# Designing a minibinder for a bacterial N-acetyltransferase

The target is a bacterial N-acetyltransferase.

Target sequence: MTELENEDMIAEYDRIVVRTLEPADLDAMVRIDAKITGRSRRDYFQLKLDEALRDSRVRVSLGAEVDGLLAGFLMGRLWFGEFGVAEPVATLDTIGVDPDRPRCGIGSALMRQFMTNLRGMGVERLQTQAEWNEWGLLHFLESFGFQPRPRLHLETRIDQR

Starting binder sequence: SLESPYGRPKTPAEYKASARRFAKFLERLKEIIKEGKEAGIEGLDEAEEKVKARSEEIEKVLA

Backbone model:
């Protein structure tokens, strides 16, 4: 029983299918995000998905399916000629995993494929930012080699009156 | 907790190894904050407190 039970768990992890996001993924992405954040951010995800699908040569954003249903997503972007360098730099903009399927390796499958794709495109740097209270996310990022950089994120407001 | 909804379940040994790596991550972050304060950058006290508190939590996992 023990060996059979372990093989069943391993087989379930092998059934994660990672693919490029599609326009039809919007509803599922909004539902997953709402479970995580408690907010419906449809306008935001519509904008991000439209941006992610605009140029096929730079489509780096991914979805993860389990049993034919979207269970997670990762949204990234390539930046060309930014940050003081000519070579491209990737950013991880957001990652979401359906809270009803935690600890199944979905986030890791997304990140692993994202980094594999970036490597195939010759991208050497991947950056992201997180809030100070996002320790679970920071722990996950560290497991993929992310490290803090001595850099400030600064903001001011532009008077629109 | 060091468990994440993004990854897979960890064995006790993997969990402890992960905690050790994250402790190093936090130490690097402390060094960056210290350098910023020594350079005269203000507004880092809250960040310093949060990192210190998290480091103490990780130390308990490793104890």
């Amino acid at each position: 029983m023990t060996e059979l039970e372990n093989e069943d768990m391993i087989a379930e992890y092998d059934r994660i299918v990672v693919r490029t996001l599609e326009p039809a993924d919007l509803d599922a992405m909004v539902r997953i995000d709402a479970k995580i954040t408690g907010r419906s951010r449809r306008d935001y995800f519509q904008l991000k998905l439209d941006e992610a699908l605009r140029d096929s040569r730079v489509r780096v954003s991914l979805g993860a399916e389990v049993d034919g249903l979207l269970a997670g997503f990762l949204m990234g972007r390539l930046w060309f000629g930014e940050f003081g360098v000519a070579e491209p730099v990737a950013t991880l903009d957001t990652i979401g995993v359906d809270p009803d399927r935690p600890r199944c390796g979905i986030g890791s499958a997304l990140m692993r494929q994202f980094m594999t794709n970036l490597r195939g495109m010759g991208v050497e740097r991947l950056q992201t930012q997180a809030e100070w209270n996002e320790w679970g996310l920071l722990h996950f990022l560290e497991s993929f080699g992310f490290q803090p950089r001595p850099r400030l994120h600064l903001e001011t407001r532009i008077d629109q009156r | 907790s060091l468990e994440s909804p993004y990854g897979r379940p960890k064995t006790p040994a993997e969990y402890k190894a992960s905690a050790r790596r994250f402790a190093k991550f936090l130490e690097r972050l402390k060094e960056i904050i210290k350098e910023g304060k020594e350079a005269g950058i203000e507004g880092l006290d809250e960040a310093e407190e949060k990192v210190k508190a998290r480091s103490e939590e990780i130390e308990k996992v490793l104890a």

All structures and effects described here come from computation, and none was measured in an experiment.

## Mutant 1: Arg21Thr

What happens when Arg21, in the binder's first helix, becomes threonine?

Prediction: The mutant ranks far lower than the reference, meaning the best design so far, which here is the starting binder. Arg21 lies against target Glu142 and forms a salt bridge with it. Threonine is short and uncharged, and the mutant cannot be placed reliably on the target. Losing the charge pair is a likely cause.

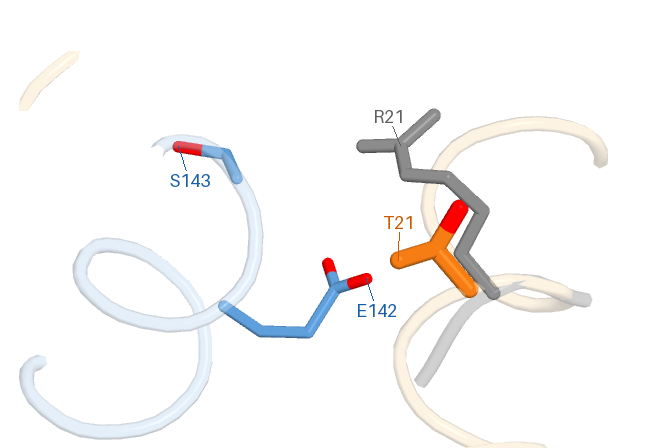
Arg21Thr overlaid on the reference pose near target Glu142 and Ser143, with the old side chain gray, the new one orange and target residues blue. These views use one predicted model apiece and draw its polar contacts as dashes; the text counts only contacts that most of the models share.

## Mutant 2: Leu29Met

How does methionine compare with Leu29 in the binder's first helix?

Prediction: The two rank about level, and leucine stays. Both touch target Trp132 and Pro148, which suggests that a flexible nonpolar side chain of similar size can cover these rings equally well.

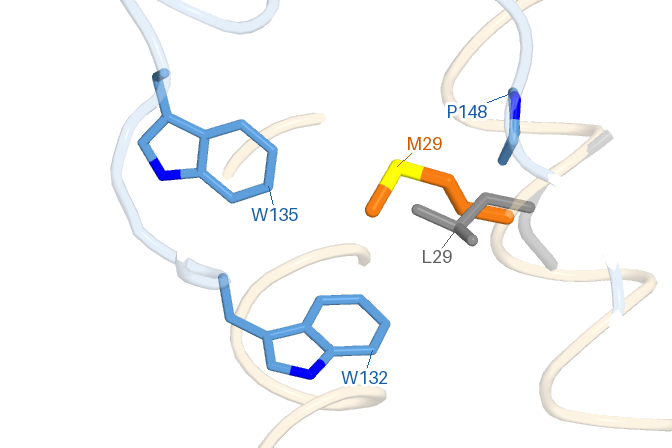
Leu29Met with target Trp132, Trp135 and Pro148.

## Mutant 3: Arg21Leu

Can leucine stand in for binder Arg21?

Prediction: The calculation strongly disfavors it. Leucine offers more nonpolar surface than threonine but likewise cannot form a salt bridge with target Glu142, and no dependable binding arrangement emerges. Hydrophobic bulk seems a poor substitute for arginine's reach and charge.

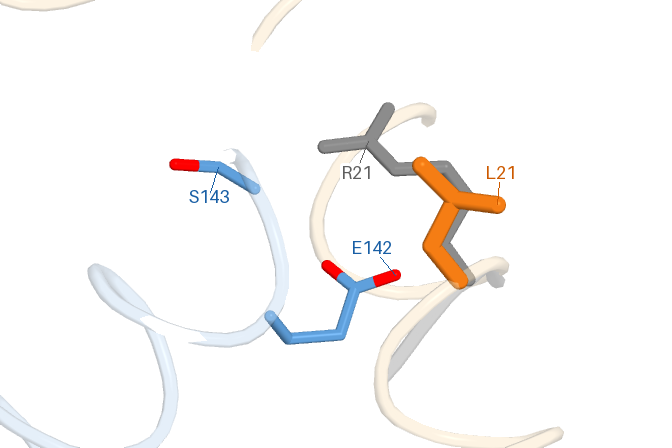
Arg21Leu superimposed on the reference pose beside target Glu142 and Ser143.

## Mutant 4: Arg8Pro

What does proline do at position 8, in the binder's N-terminal loop?

Prediction: The ranking is essentially unchanged, so Arg8 is retained. Arginine only grazes target Arg103, Cys104 and Gly105, while proline rests on Gly105. Neither that contact nor the stiffer backbone appears to matter much.

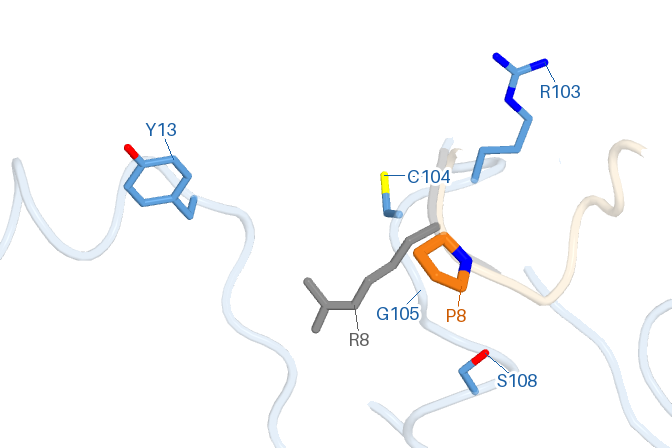
Arg8Pro near target Arg103, Cys104, Gly105 and Ser108.

## Mutant 5: Phe25Ile

Does Phe25, in the binder's first helix, tolerate a change to isoleucine?

Prediction: This replacement ranks far below the reference. The phenylalanine ring spans target Glu142, Gln147 and Pro148, whereas with isoleucine the binder's position becomes uncertain. A smaller, branched side chain probably cannot cover the same stretch, and it also suits a helix somewhat less well.

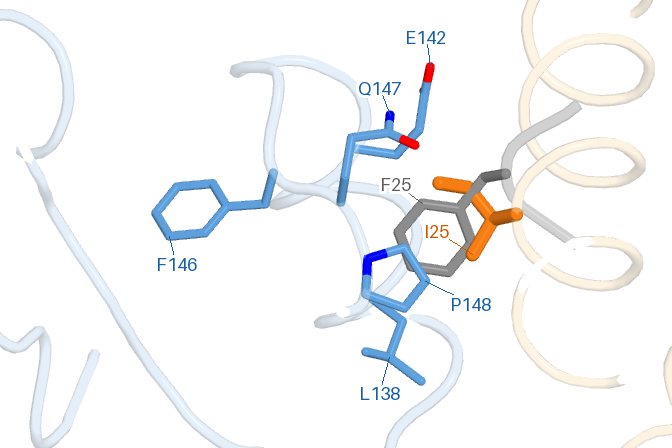
Phe25Ile with target Leu138, Glu142, Phe146, Gln147 and Pro148.

## Mutant 6: Pro9Arg

What follows from putting arginine in place of the binder's loop residue Pro9?

Prediction: The mutant ranks higher and becomes the reference. Pro9 leans on target Arg103, while Arg9 makes a backbone-to-backbone hydrogen bond with it. Proline has no amide hydrogen to donate, so replacing it may let the loop pair more closely with the target. That benefit apparently outweighs bringing two positive side chains together.

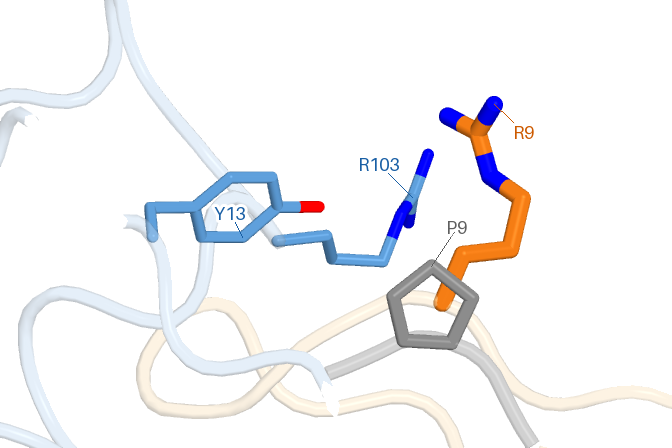
Pro9Arg beside target Tyr13 and Arg103.

## Mutant 7: Val51Leu

How does the larger leucine fare in place of Val51, in the binder's second helix?

Prediction: It is disfavored by the calculation. Valine and leucine both contact target Trp132, so the contacts do not explain the drop. The space beside the indole ring may simply fit valine better.

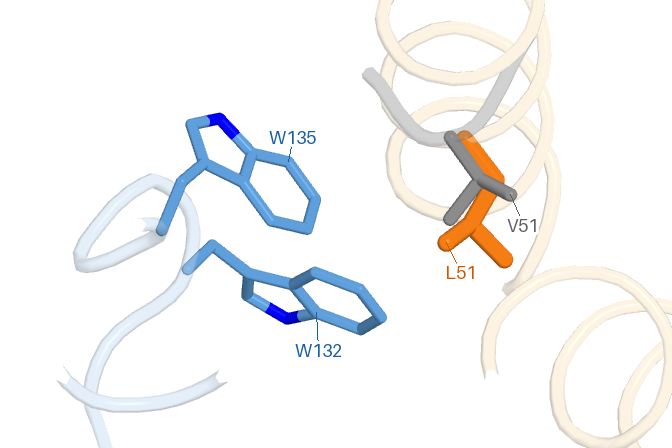
Val51Leu with target Trp132 and Trp135.

## Mutant 8: Ser4Leu

What is the effect of leucine at Ser4, in the binder's N-terminal loop?

Prediction: The design ranks lower. Ser4 only brushes target Arg103, Gly136 and Phe140. Leucine settles against Arg103, and its neighbors change partners. Binder Glu3 gives up its salt bridge with Arg103 and touches target His139, while binder Pro5 trades its backbone hydrogen bond to Arg103 for contact with target Pro102. Binder Ser18 gains a hydrogen bond involving backbone with His139, but the new contacts seem not to repay the lost ones.

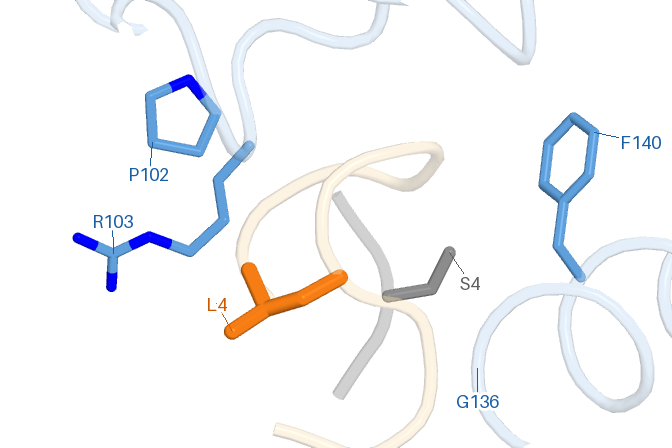
Ser4Leu among target Pro102, Arg103, Gly136 and Phe140.

## Mutant 9: Tyr6Leu

Can leucine do the job of Tyr6 in the same binder loop?

Prediction: The calculation disfavors the swap. Tyr6 sits among target Ile95, Val97, Leu137 and Phe140, with backbone hydrogen bonds to target Gly107 and Ser108. Leucine keeps these except for the Leu137 contact. Binder Gly7 also loses a backbone hydrogen bond to target Cys104, though binder Pro5 now touches target Pro102. The longer aromatic side chain probably fills this hydrophobic pocket more completely.

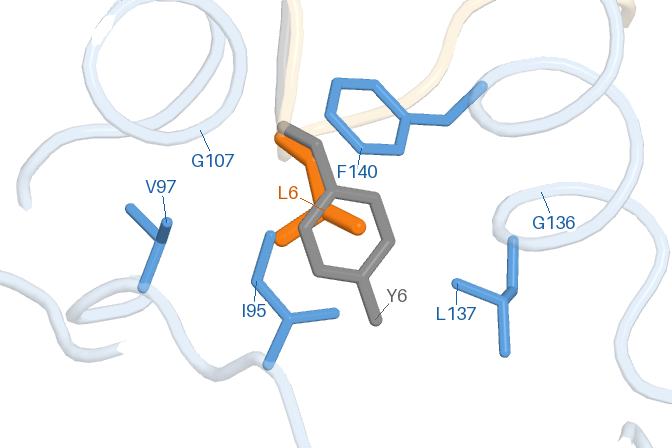
Tyr6Leu with target Ile95, Val97, Leu137 and Phe140.

## Mutant 10: Arg21Leu

How does leucine at binder position 21 behave now that the reference carries Arg9?

Prediction: Once more it ranks far lower. The reference has the salt bridge from Arg21 to target Glu142, and the mutant has no trustworthy placement. The altered loop does not seem to relieve the dependence on this arginine.

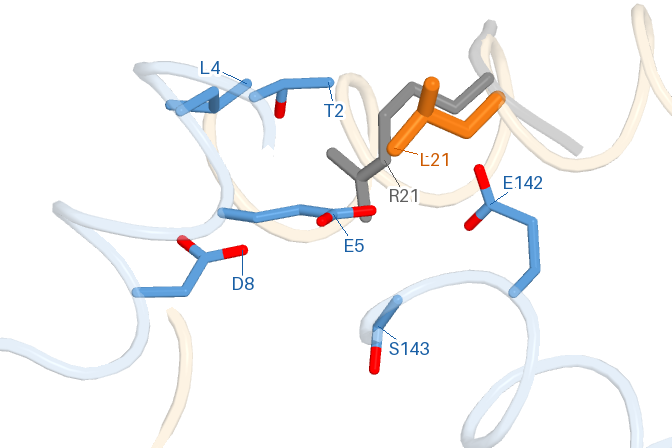
Arg21Leu laid over the current reference pose, with target residues including Glu142 and Ser143.

## Mutant 11: Tyr15Glu

What comes of replacing Tyr15, in the binder's first helix, with glutamate?

Prediction: The calculation favors the mutant, which becomes the reference. Neither residue makes lasting contact with the target, so the interface offers no direct explanation. An effect on the binder's own helix or overall charge is possible but unproven.

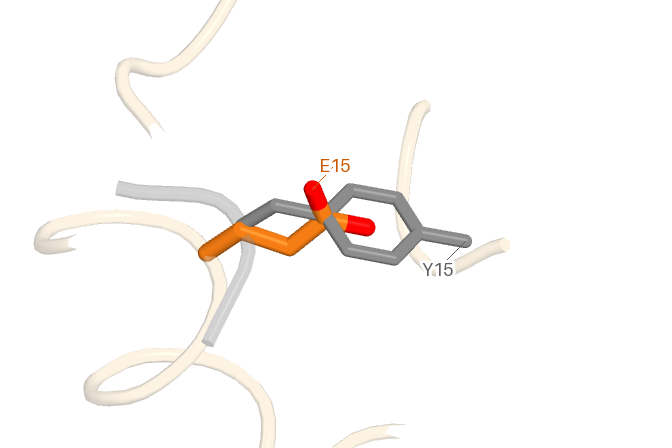
Tyr15Glu, with no target residue close enough to be drawn.

## Mutant 12: Ile41Phe

How does phenylalanine perform at Ile41, in the loop between the binder's helices?

Prediction: It ranks below the reference. Both side chains touch target Leu152, and binder Arg28 gains a hydrogen bond to target Gln147. These contacts leave the decline unexplained, although the ring may be too bulky for the turn.

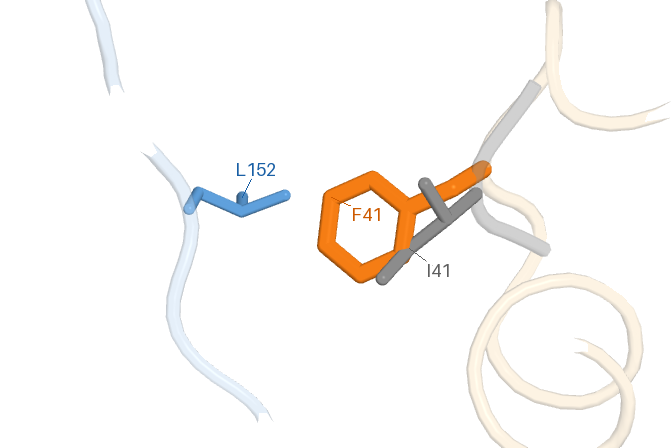
Ile41Phe next to target Leu152.

## Mutant 13: Phe22Arg

What happens if Phe22, in the binder's first helix, becomes arginine?

Prediction: The mutant is strongly disfavored. Phe22 nestles among target Trp135, Leu138, His139 and Glu142, and arginine retains only His139. Binder Leu2 loses its own contact with His139. Binder Tyr6, Phe25 and Leu29 pick up target Gly136, Leu138 and Trp135, respectively, without making up the difference. A charged, flexible chain is probably a poor match for a largely nonpolar site that fits a phenyl ring.

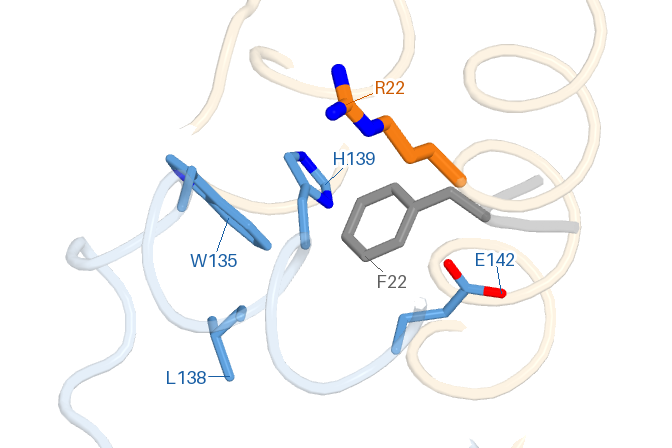
Phe22Arg with target Trp135, Leu138, His139 and Glu142.

## Mutant 14: Leu2Arg

What does arginine do in place of Leu2, near the binder's N-terminus?

Prediction: The replacement ranks lower. Leu2 rests against target His139, whereas arginine only skims His139 and target Arg103. Binder Glu3 loses its salt bridge with Arg103, although binder Arg28 gains a hydrogen bond to target Gln147. The added positive charge may unsettle the loop near Arg103 while giving up useful nonpolar contact.

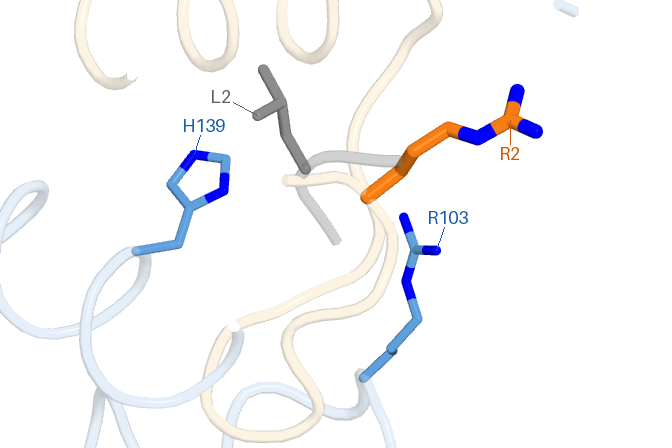
Leu2Arg near target Arg103 and His139.

## Mutant 15: Phe22Trp

Is a larger aromatic ring interchangeable with binder Phe22?

Prediction: Tryptophan ranks far lower. It reaches the same target residues, Trp135, Leu138, His139 and Glu142, but binder Leu26 loses contact with Trp135 and binder Leu29 gains it. That shift suggests the larger ring disturbs the helix's seating. Together with the arginine result, it points to a site selective for size and shape.

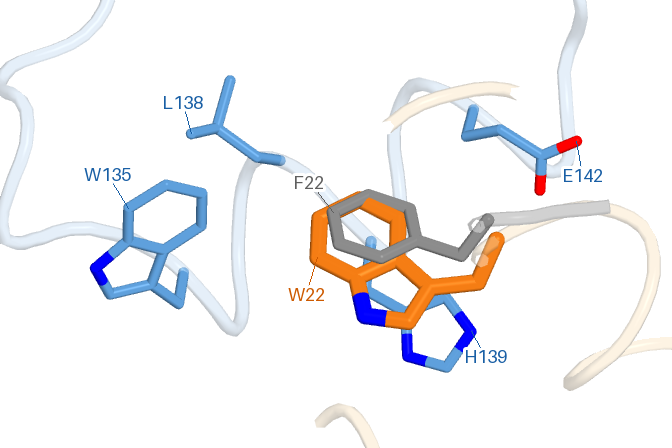
Phe22Trp among target Trp135, Leu138, His139 and Glu142.

## Mutant 16: Leu26Lys

How does lysine fare at Leu26, a turn further along the binder's first helix?

Prediction: The calculation disfavors it by a wide margin. Lysine still touches target Trp135, as leucine does, while binder Phe25 gains contact with target Leu138 and binder Leu29 with Trp135. No lost contact accounts for the fall. A plausible cost is placing a charged group in otherwise hydrophobic surroundings.

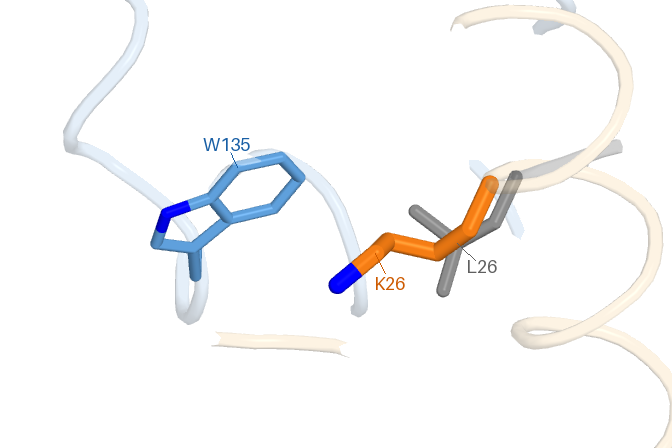
Leu26Lys against target Trp135.

## Mutant 17: Ser4Asp

What is the effect of aspartate at position 4 of the binder's loop?

Prediction: This mutant is favored and becomes the reference. Ser4 lies against target Gly136 in the preceding design. Aspartate contacts target Phe140 instead, and binder Pro5 takes over Gly136. Asp4 forms no salt bridge, so the gain may come from a better-seated loop. Unlike leucine here, this short polar residue leaves the neighboring bonds to target Arg103 intact.

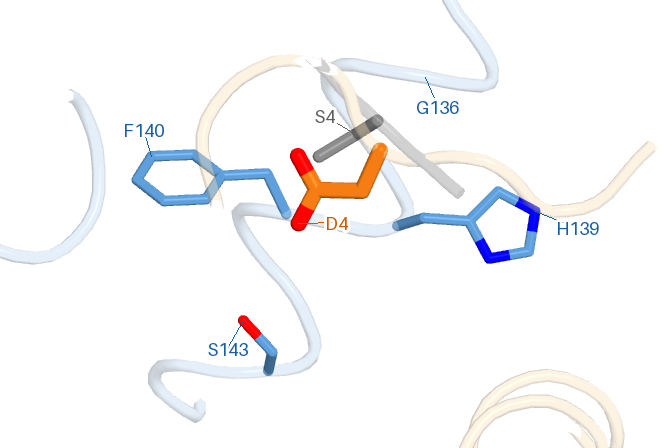
Ser4Asp with target Gly136, His139, Phe140 and Ser143.

## Mutant 18: Arg8Glu

What does reversing the charge at binder position 8 do?

Prediction: The calculation shows no clear preference, and Arg8 remains. Arginine is only loosely in touch with target Arg103, Cys104, Gly105 and Ser108. Glutamate contacts Gly105, hydrogen-bonds to Ser108 and forms a salt bridge with target Arg112. These polar interactions may merely replace those it would make with water. As with proline, added contact at this position brings no evident gain.

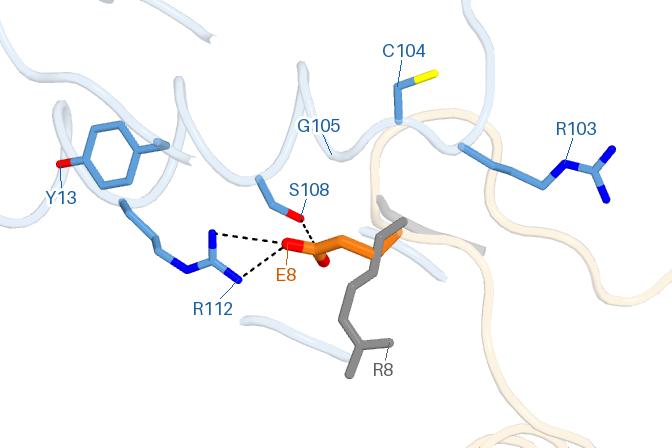
Arg8Glu near target Arg103, Gly105, Ser108 and Arg112.

## Mutant 19: Ala47Glu

How does glutamate compare with Ala47 in the binder's second helix?

Prediction: The mutant ranks lower. Both residues contact target Trp132, and binder Ile33 now touches it too. The contacts alone do not explain the result, but a carboxylate beside the indole ring may lose access to water without finding a partner.

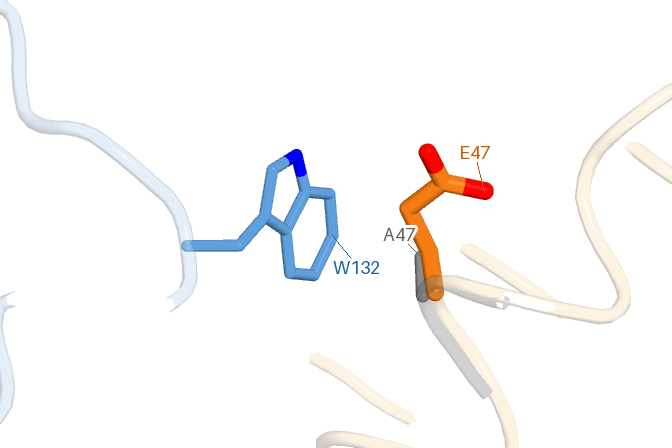
Ala47Glu beside target Trp132.

## The final design

The best design overall is mutant 17, which carries Ser4Asp + Pro9Arg + Tyr15Glu. It ranks far higher than the starting binder, and its interface is predicted with confidence.

Final binder sequence: SLEDPYGRRKTPAEEKASARRFAKFLERLKEIIKEGKEAGIEGLDEAEEKVKARSEEIEKVLA

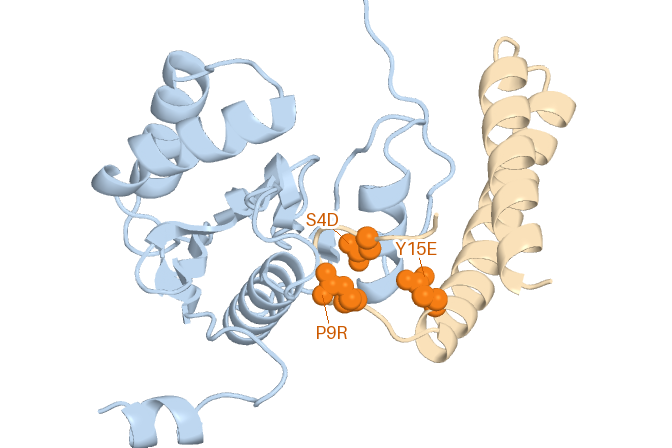
The whole final complex, with the target pale blue, the binder pale orange and the side chains that differ from the start as orange spheres.

## What this target wants from a binder

The predictions favor a first helix anchored by both charge and nonpolar fit. Binder Arg21 supplies a long, positive partner for target Glu142. Binder Phe22 fits among target Trp135, Leu138 and His139, binder Phe25 reaches across to target Gln147 and Pro148, and binder Leu26 covers Trp135. The largest predicted losses come from uncharged replacements at 21, arginine or tryptophan at 22, isoleucine at 25 and lysine at 26.

Around target Trp132, the calculation prefers compact nonpolar residues, with binder Ala47 and Val51 ahead of glutamate and leucine, respectively. Leucine and methionine serve equally at binder position 29. Beside target Leu152, binder Ile41 is favored over phenylalanine.

In the binder's N-terminal loop, the predictions favor tyrosine at 6 for the pocket formed by target Ile95, Val97, Leu137 and Phe140, along with backbone hydrogen bonds to target Arg103, Gly105, Gly107 and Ser108. They prefer leucine to arginine at 2, aspartate to serine or leucine at 4, and arginine to proline at 9. Replacements that break the salt bridge between binder Glu3 and target Arg103 are disfavored. Binder position 8 is tolerant, and glutamate is favored at 15 despite lying away from the interface. Throughout, the predictions favor side chains that match their site in shape and polarity, and extra bulk or extra contacts alone do not assure a higher rank.